The target was the regulatory protein RecX from Pseudomonadota.

Target sequence: MNDALREKALRLLARRDHSRAELARKLRDDGDDEAIAALLARLEDSGLLSDARFAGQFVASRAARFGTRRLMHDLKQRGVPDSEVGEALASVEQDEQARARAVWARKFDSRPTDAKSWAKQARFLQSRGFSADSIHKVLREQPEQDE

Starting minibinder sequence: MKTREEIIEEIAEAFAEEAYSEPGKSEEDKNIFKDFLREIFSGVDNKDLEKFYQFAKKLKVLQEYLKNQ

Predicted starting complex, target first:
Amino acid sequence: MNDALREKALRLLARRDHSRAELARKLRDDGDDEAIAALLARLEDSGLLSDARFAGQFVASRAARFGTRRLMHDLKQRGVPDSEVGEALASVEQDEQARARAVWARKFDSRPTDAKSWAKQARFLQSRGFSADSIHKVLREQPEQDE
Amino acid sequence: MKTREEIIEEIAEAFAEEAYSEPGKSEEDKNIFKDFLREIFSGVDNKDLEKFYQFAKKLKVLQEYLKNQ
Repeated sequence: MNDALREKALRLLARRDHSRAELARKLRDDGDDEAIAALLARLEDSGLLSDARFAGQFVASRAARFGTRRLMHDLKQRGVPDSEVGEALASVEQDEQARARAVWARKFDSRPTDAKSWAKQARFLQSRGFSADSIHKVLREQPEQDE
Repeated sequence: MKTREEIIEEIAEAFAEEAYSEPGKSEEDKNIFKDFLREIFSGVDNKDLEKFYQFAKKLKVLQEYLKNQ
């Protein structure tokens, strides 16, 4: 095992958690594929590297700001296998509407009053990765009217 | 008389155009958002869809006016 390769991997992991694929990518110019794979297997065996833990922490830190679709996309971009993406997202999919409402409430101070404001609010929530169903329900809510 | 699908298309077009009216916005991103709007409005009942359609018609009038300025 290359000592320089191991040292770089440990420095990266000391800064933050990584997915296996992300760490492999960062090391690709520092060793051959066999040396990198052997190192990653040892890091997994020791628990210093875990796709499941990475995915769970990634979701927990971002779920207050982003919808399930954005979280899924970002995990896949980090190379997390589909099974672990699904497991990490299971706990937040059930409350996506509530999360969308919270994100909406932090950005906007009133329900949309015309088509222009509706379109901008829908675009904002879509850009955060919330589902069409969640957005429809959040923007359909009627505050109590003063009549 | 317009079909439900034609009404949804008009709403999605007008609302996407409004959301992406600023200069420098991507036409590809606008089309992605338009597809998303079609999904939203496919789940809307006919009574609410008619309200959105009236809003879309008002947006189209304003958009045409601004185009001719």

All structures and effects on binding below are a prediction model's presumably reasonable estimates, and none was measured.

## Variant 1: F41Y

F41Y added a hydroxyl to a ring in the binder's second helix that rested against target W118. Predicted binding was reduced, and the starting design remained the incumbent. The variant could not be placed on the target with confidence, so its contacts were unknown. One possible explanation was that the hydroxyl entered a nonpolar environment with no hydrogen-bond partner to make up for the water it shed.

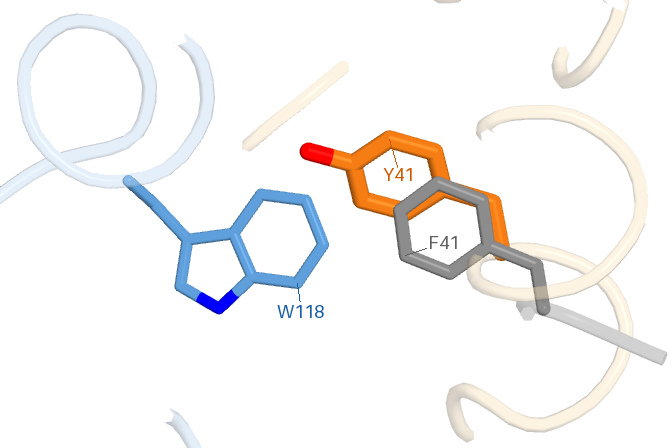
F41Y beside target W118, with the old side chain in gray, the new one in orange and the target in blue. In every panel, a dashed line is a polar contact in that particular model; the text follows the consensus of the predictions, so the two can differ.

## Variant 2: F52W

Binder F52, in the third helix, also touched target W118, and F52W gave it a larger aromatic side chain. Predicted binding was essentially unchanged, and the substitution was not kept. No reliable bound arrangement emerged, which left it unclear whether the indole took over the contact of the phenyl ring.

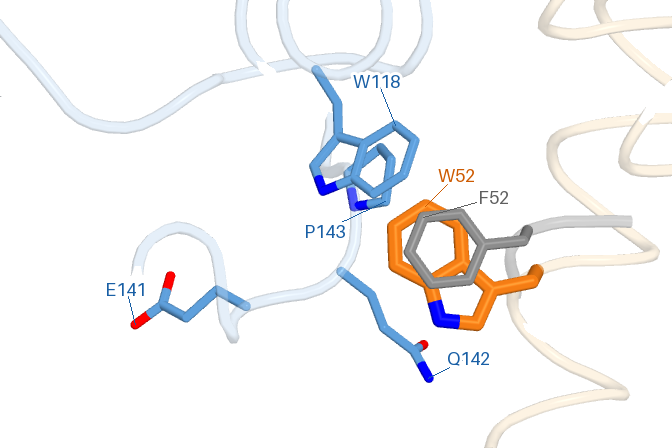
F52W with target W118, E141, Q142 and P143.

## Variant 3: I40N

I40N put a polar amide in the binder's second helix, where isoleucine had contacted target W118, A132 and H136. Predicted affinity decreased, so the incumbent stood. The modelled complex was too uncertain to show new contacts, but asparagine was probably too small and polar to cover this largely hydrophobic patch.

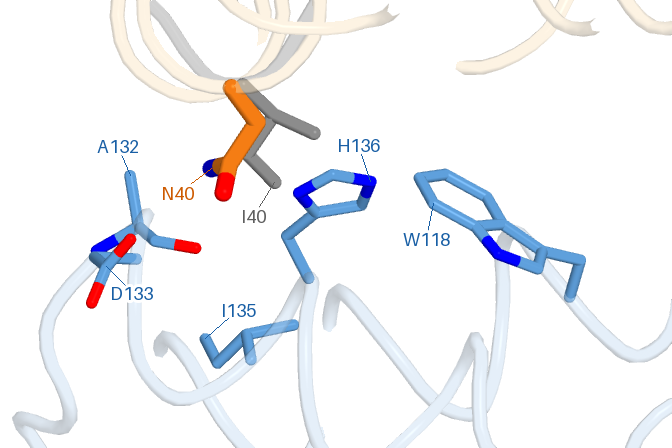
I40N overlaid on the earlier pose, near target W118, A132, I135 and H136.

## Variant 4: E18S

In the binder's first helix, E18 lay against target K116, and E18S shortened it to a neutral serine. This reduced predicted binding, and glutamate was retained. The variant's position on the target was unresolved. Serine may have lacked the reach to meet the lysine, and it also gave up any general attraction between the opposite charges, although no salt bridge had been modelled there.

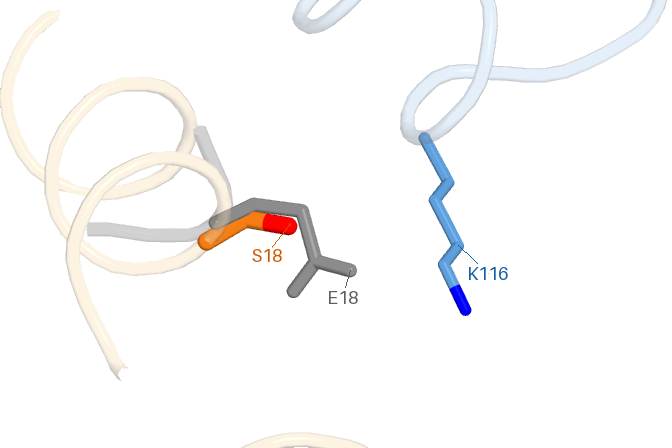
E18S superimposed on the earlier pose, next to target K116.

## Variant 5: K25D

K25D reversed a charge in the loop between the binder's first and second helices. The lysine had touched target R123, bringing positive charges close together. Predicted binding improved, and this variant became the incumbent. D25 formed a salt bridge with R123, so the gain most likely came from exchanging repulsion for attraction. A carboxylate suits arginine well because it can both offset the charge and accept hydrogen bonds from the guanidinium group.

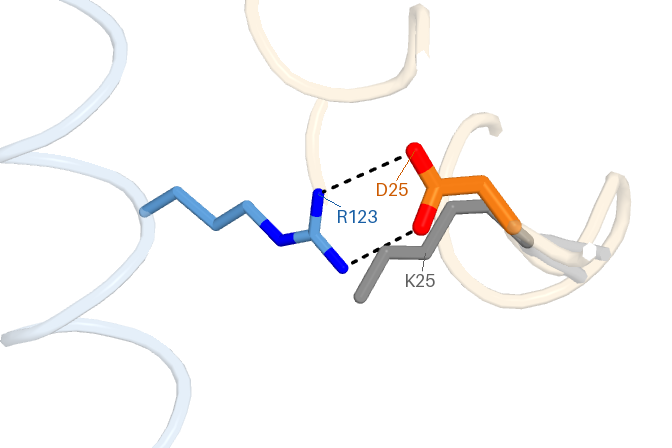
K25D and target R123, with the old binder laid onto the new pose.

## Variant 6: I40L

With D25 in place, I40L exchanged the second-helix isoleucine that met target W118, A132 and H136 for its isomer. Predicted affinity increased greatly, and the new incumbent carried both K25D and I40L.

L40 touched the same target residues, while binder F36 lost its contact with target S131, so the contacts alone did not explain the gain. Leucine branches farther from the backbone than isoleucine and is generally more at home in a helix. It may have fitted the patch more closely, steadied the helix, or both.

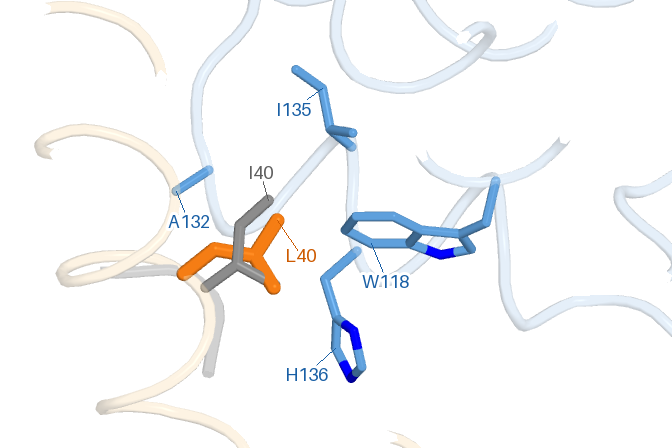
I40L among target W118, A132, I135 and H136.

## Variant 7: F15M

The ring of F15, in the binder's first helix, lay across target A115, W118 and A119. F15M replaced it with a flexible side chain that was still hydrophobic. Predicted binding was sharply reduced, and F15 stayed. There was no dependable pose to inspect, but a broad, rigid ring plausibly covered the small alanines and the tryptophan in a way that a slender methionine could not.

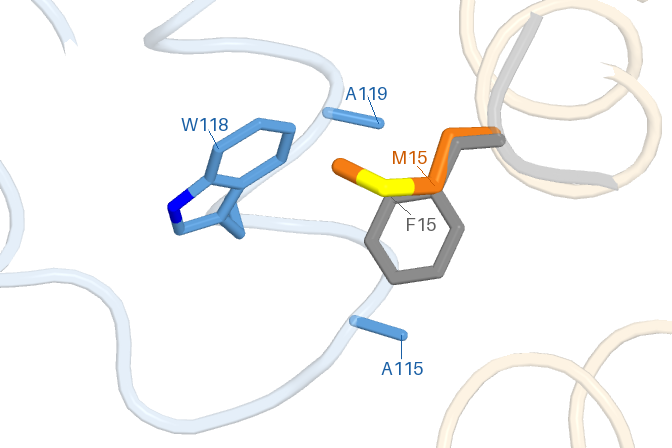
F15M overlaid on the earlier pose, facing target A115, W118 and A119.

## Variant 8: D48A

D48A removed a negative charge from the binder's third helix, at a position with no consistent target contact. Predicted affinity stayed about level, and the incumbent was kept. Alanine made no lasting contact either, which suggested that this side chain contributed little to the interface.

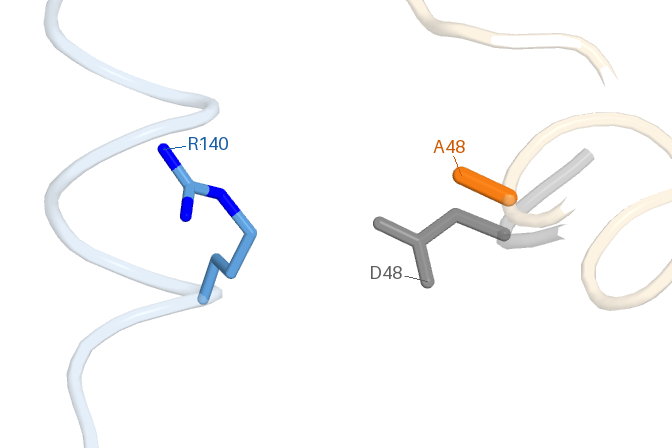
D48A shown with target R140.

## Variant 9: Y20E

Binder Y20, in the loop after the first helix, leaned on target R123. Y20E swapped its aromatic ring for a carboxylate. A large decrease in predicted affinity followed, and the substitution was dropped. The variant had no trustworthy placement, so no salt bridge could be assigned. Tyrosine probably offered the arginine a flat packing surface, and with binder D25 already supplying a countercharge, another acid may have been a poor trade for it.

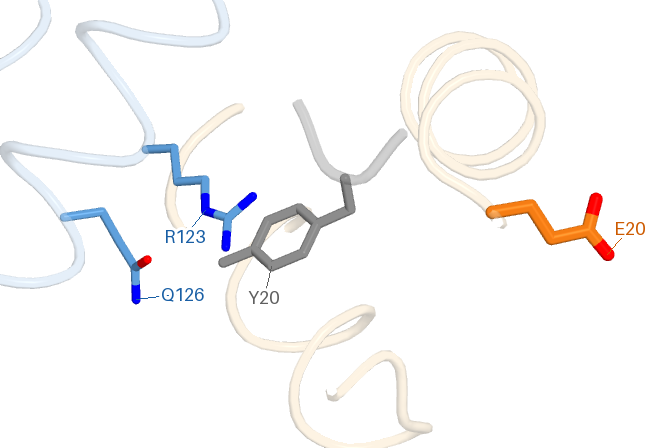
Y20E superimposed on the earlier pose, with target R123 and Q126.

## Variant 10: A19F

A19F introduced a large ring at the end of the binder's first helix. The alanine had sat against target A119 and R123, and its backbone had hydrogen-bonded to R123. Predicted binding was greatly reduced, leaving the incumbent in place. The new geometry was uncertain. A likely reason was lack of room, since a bulky side chain could have pushed the helix away from the target and disrupted the backbone hydrogen bond.

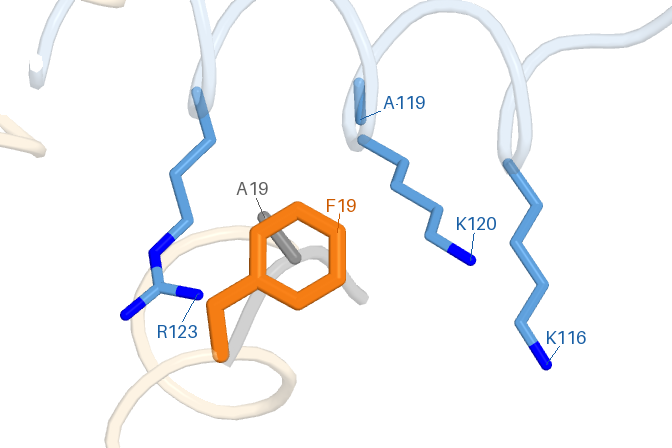
A19F alongside target K116, A119, K120 and R123.

## Variant 11: F55G

F55G removed the whole side chain from a residue in the binder's third helix that had contacted target A115. Predicted affinity increased, and F55G joined K25D and I40L in the incumbent.

G55 only grazed A115, but binder L59 now reached target K116 as well as A115. Removing the ring may have let this end of the helix settle closer to the target. Glycine usually destabilizes helices, so the benefit more plausibly came from the space freed than from a need for glycine itself, although no other small residue was tried here.

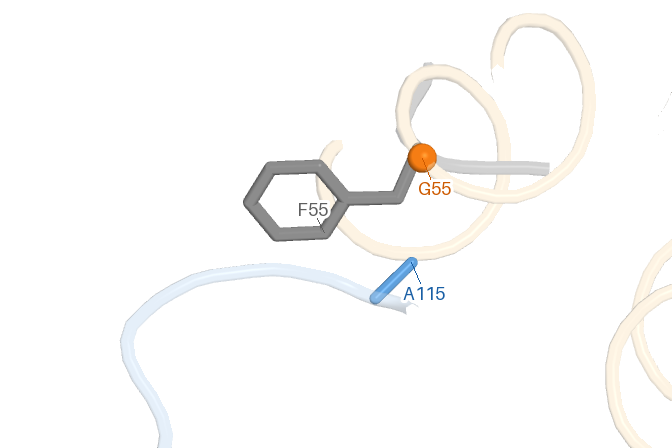
F55G opposite target A115.

## Variant 12: F41Y

F41Y was tried again, now on the incumbent carrying D25, L40 and G55, in which the second-helix phenylalanine still met target W118. Predicted binding was strongly reduced, and F41 was retained. This time the tyrosine was modelled against W118, while binder V44, in the following loop, lost contact with target H136. As in the first attempt, the hydroxyl may have been hard to accommodate in nonpolar surroundings, and here it perhaps also displaced the nearby loop.

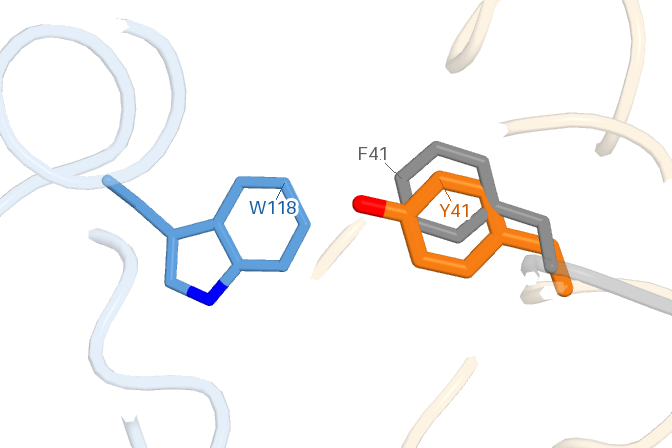
F41Y in the later background, beside target W118.

## Variant 13: A12V

A12V enlarged a residue in the binder's first helix that had no regular contact with RecX. The substitution left predicted binding about the same and was not carried forward. Valine likewise stayed clear of the target, and the binder apparently tolerated the extra bulk without profiting from it.

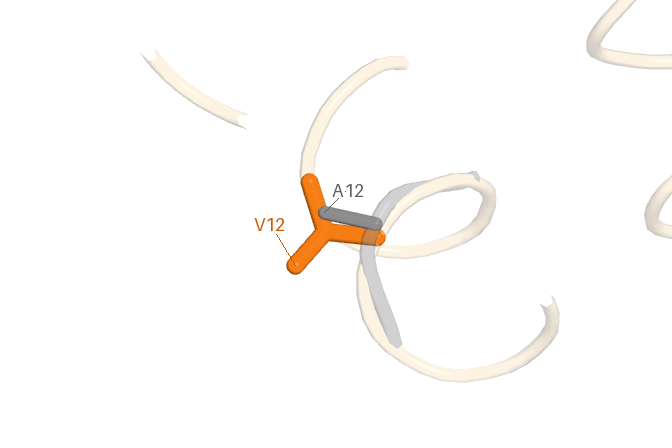
A12V, with no target residue near enough to be drawn.

## Variant 14: L37W

Binder L37 pressed against target W118 from the second helix, and L37W put a much larger indole in its place. Predicted affinity decreased steeply, so leucine stayed. No well-defined complex was obtained. Because binder F15, L40, F41 and F52 already surrounded the same target tryptophan, the indole probably overcrowded the cluster.

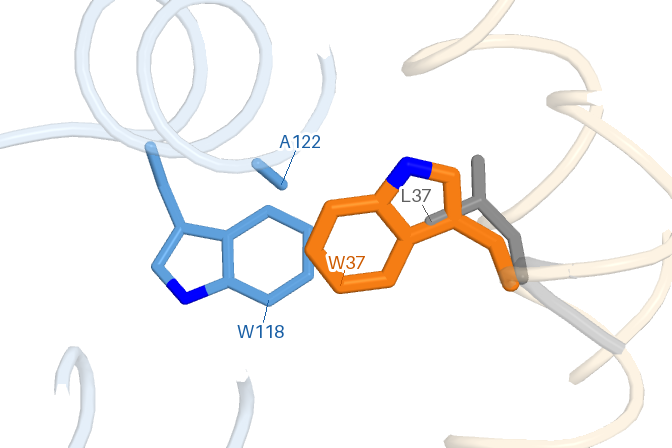
L37W overlaid on the earlier pose, near target W118 and A122.

## Variant 15: A19K

A19K placed a long, positively charged side chain at the end of the binder's first helix, where alanine touched target A119 and made its backbone hydrogen bond to target R123. Predicted binding was much reduced, and the incumbent was again kept. The lysine's contacts could not be established. Together with A19F, the result pointed to a limit on size, perhaps compounded here by repulsion from target K120 and R123.

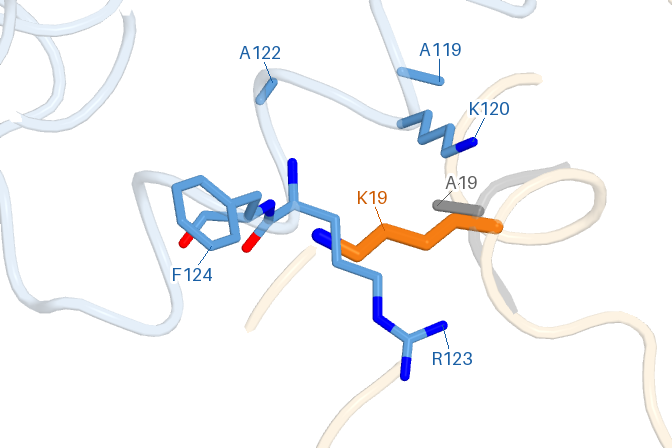
A19K superimposed on the earlier pose, among target A119, K120, A122, R123 and F124.

## Variant 16: L40E

L40E put a negative charge in the binder's second helix, in place of the leucine covering target W118, A132 and H136. Predicted affinity decreased substantially, and the substitution was discarded. The bound arrangement was uncertain, but burying a carboxylate against this patch would likely have been costly. That reading also fitted I40N, since both polar residues fared worse than the aliphatic ones they replaced.

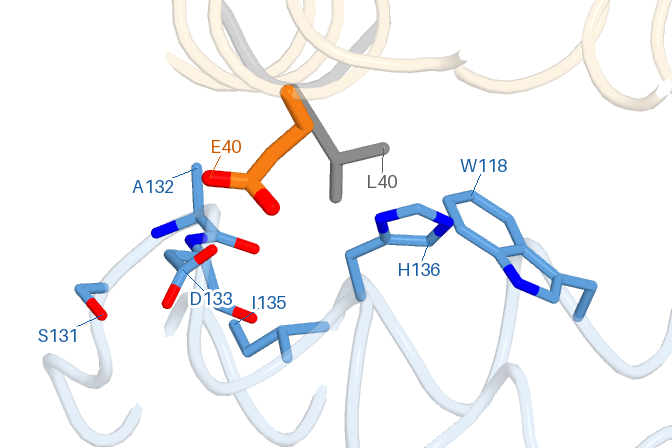
L40E overlaid on the earlier pose, with target W118, A132, D133, I135 and H136.

## The best design

The best design of the series was variant 11, which combined K25D, I40L and F55G. Its predicted binding was greatly improved over that of the starting design, and its interface was modelled with confidence.

Final sequence: MKTREEIIEEIAEAFAEEAYSEPGDSEEDKNIFKDFLRELFSGVDNKDLEKFYQGAKKLKVLQEYLKNQ

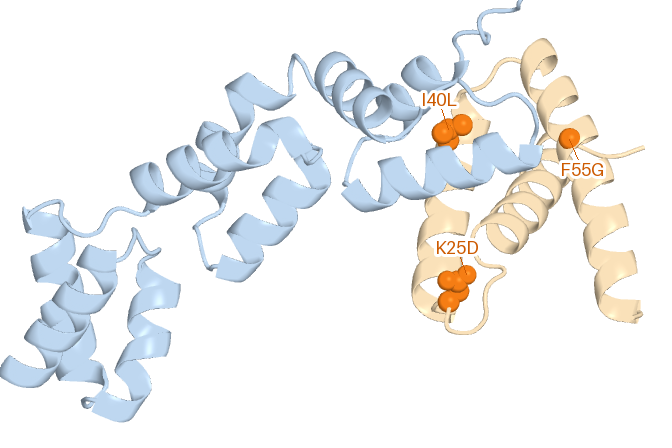
The whole final complex, with the target in pale blue, the binder in pale orange and the side chains that differ from the start as orange spheres.

## What the predictions favored

The predictions favored a closely fitted hydrophobic cluster around target W118, built from binder F15, L37, L40, F41 and F52. Shape appeared to matter as well as hydrophobicity: phenylalanine was preferred to methionine at 15, leucine to tryptophan at 37, and leucine to isoleucine at 40. Position 52 took tryptophan with little change. Binder F33, F36, E39 and V44 extended the modelled interface over target A122, R123, Q126, A132, I135 and H136, but they were never varied, so their preferences remained open.

Around target R123, the favored arrangement was a small alanine at binder position 19, an aromatic ring at 20 and an acid at 25 to form the salt bridge. Near target A115 and K116, the predictions preferred glutamate to serine at binder position 18 and glycine to phenylalanine at 55, with L59 lying against that edge of the site. The substitutions at binder positions 12 and 48, which lacked steady contacts, made little difference.

By these predictions, the things to avoid in the binder were polar or charged side chains at 40, a ring hydroxyl at 41, added bulk at 19 or 37, a positive charge at 25, and giving up the ring at 20 for another acid.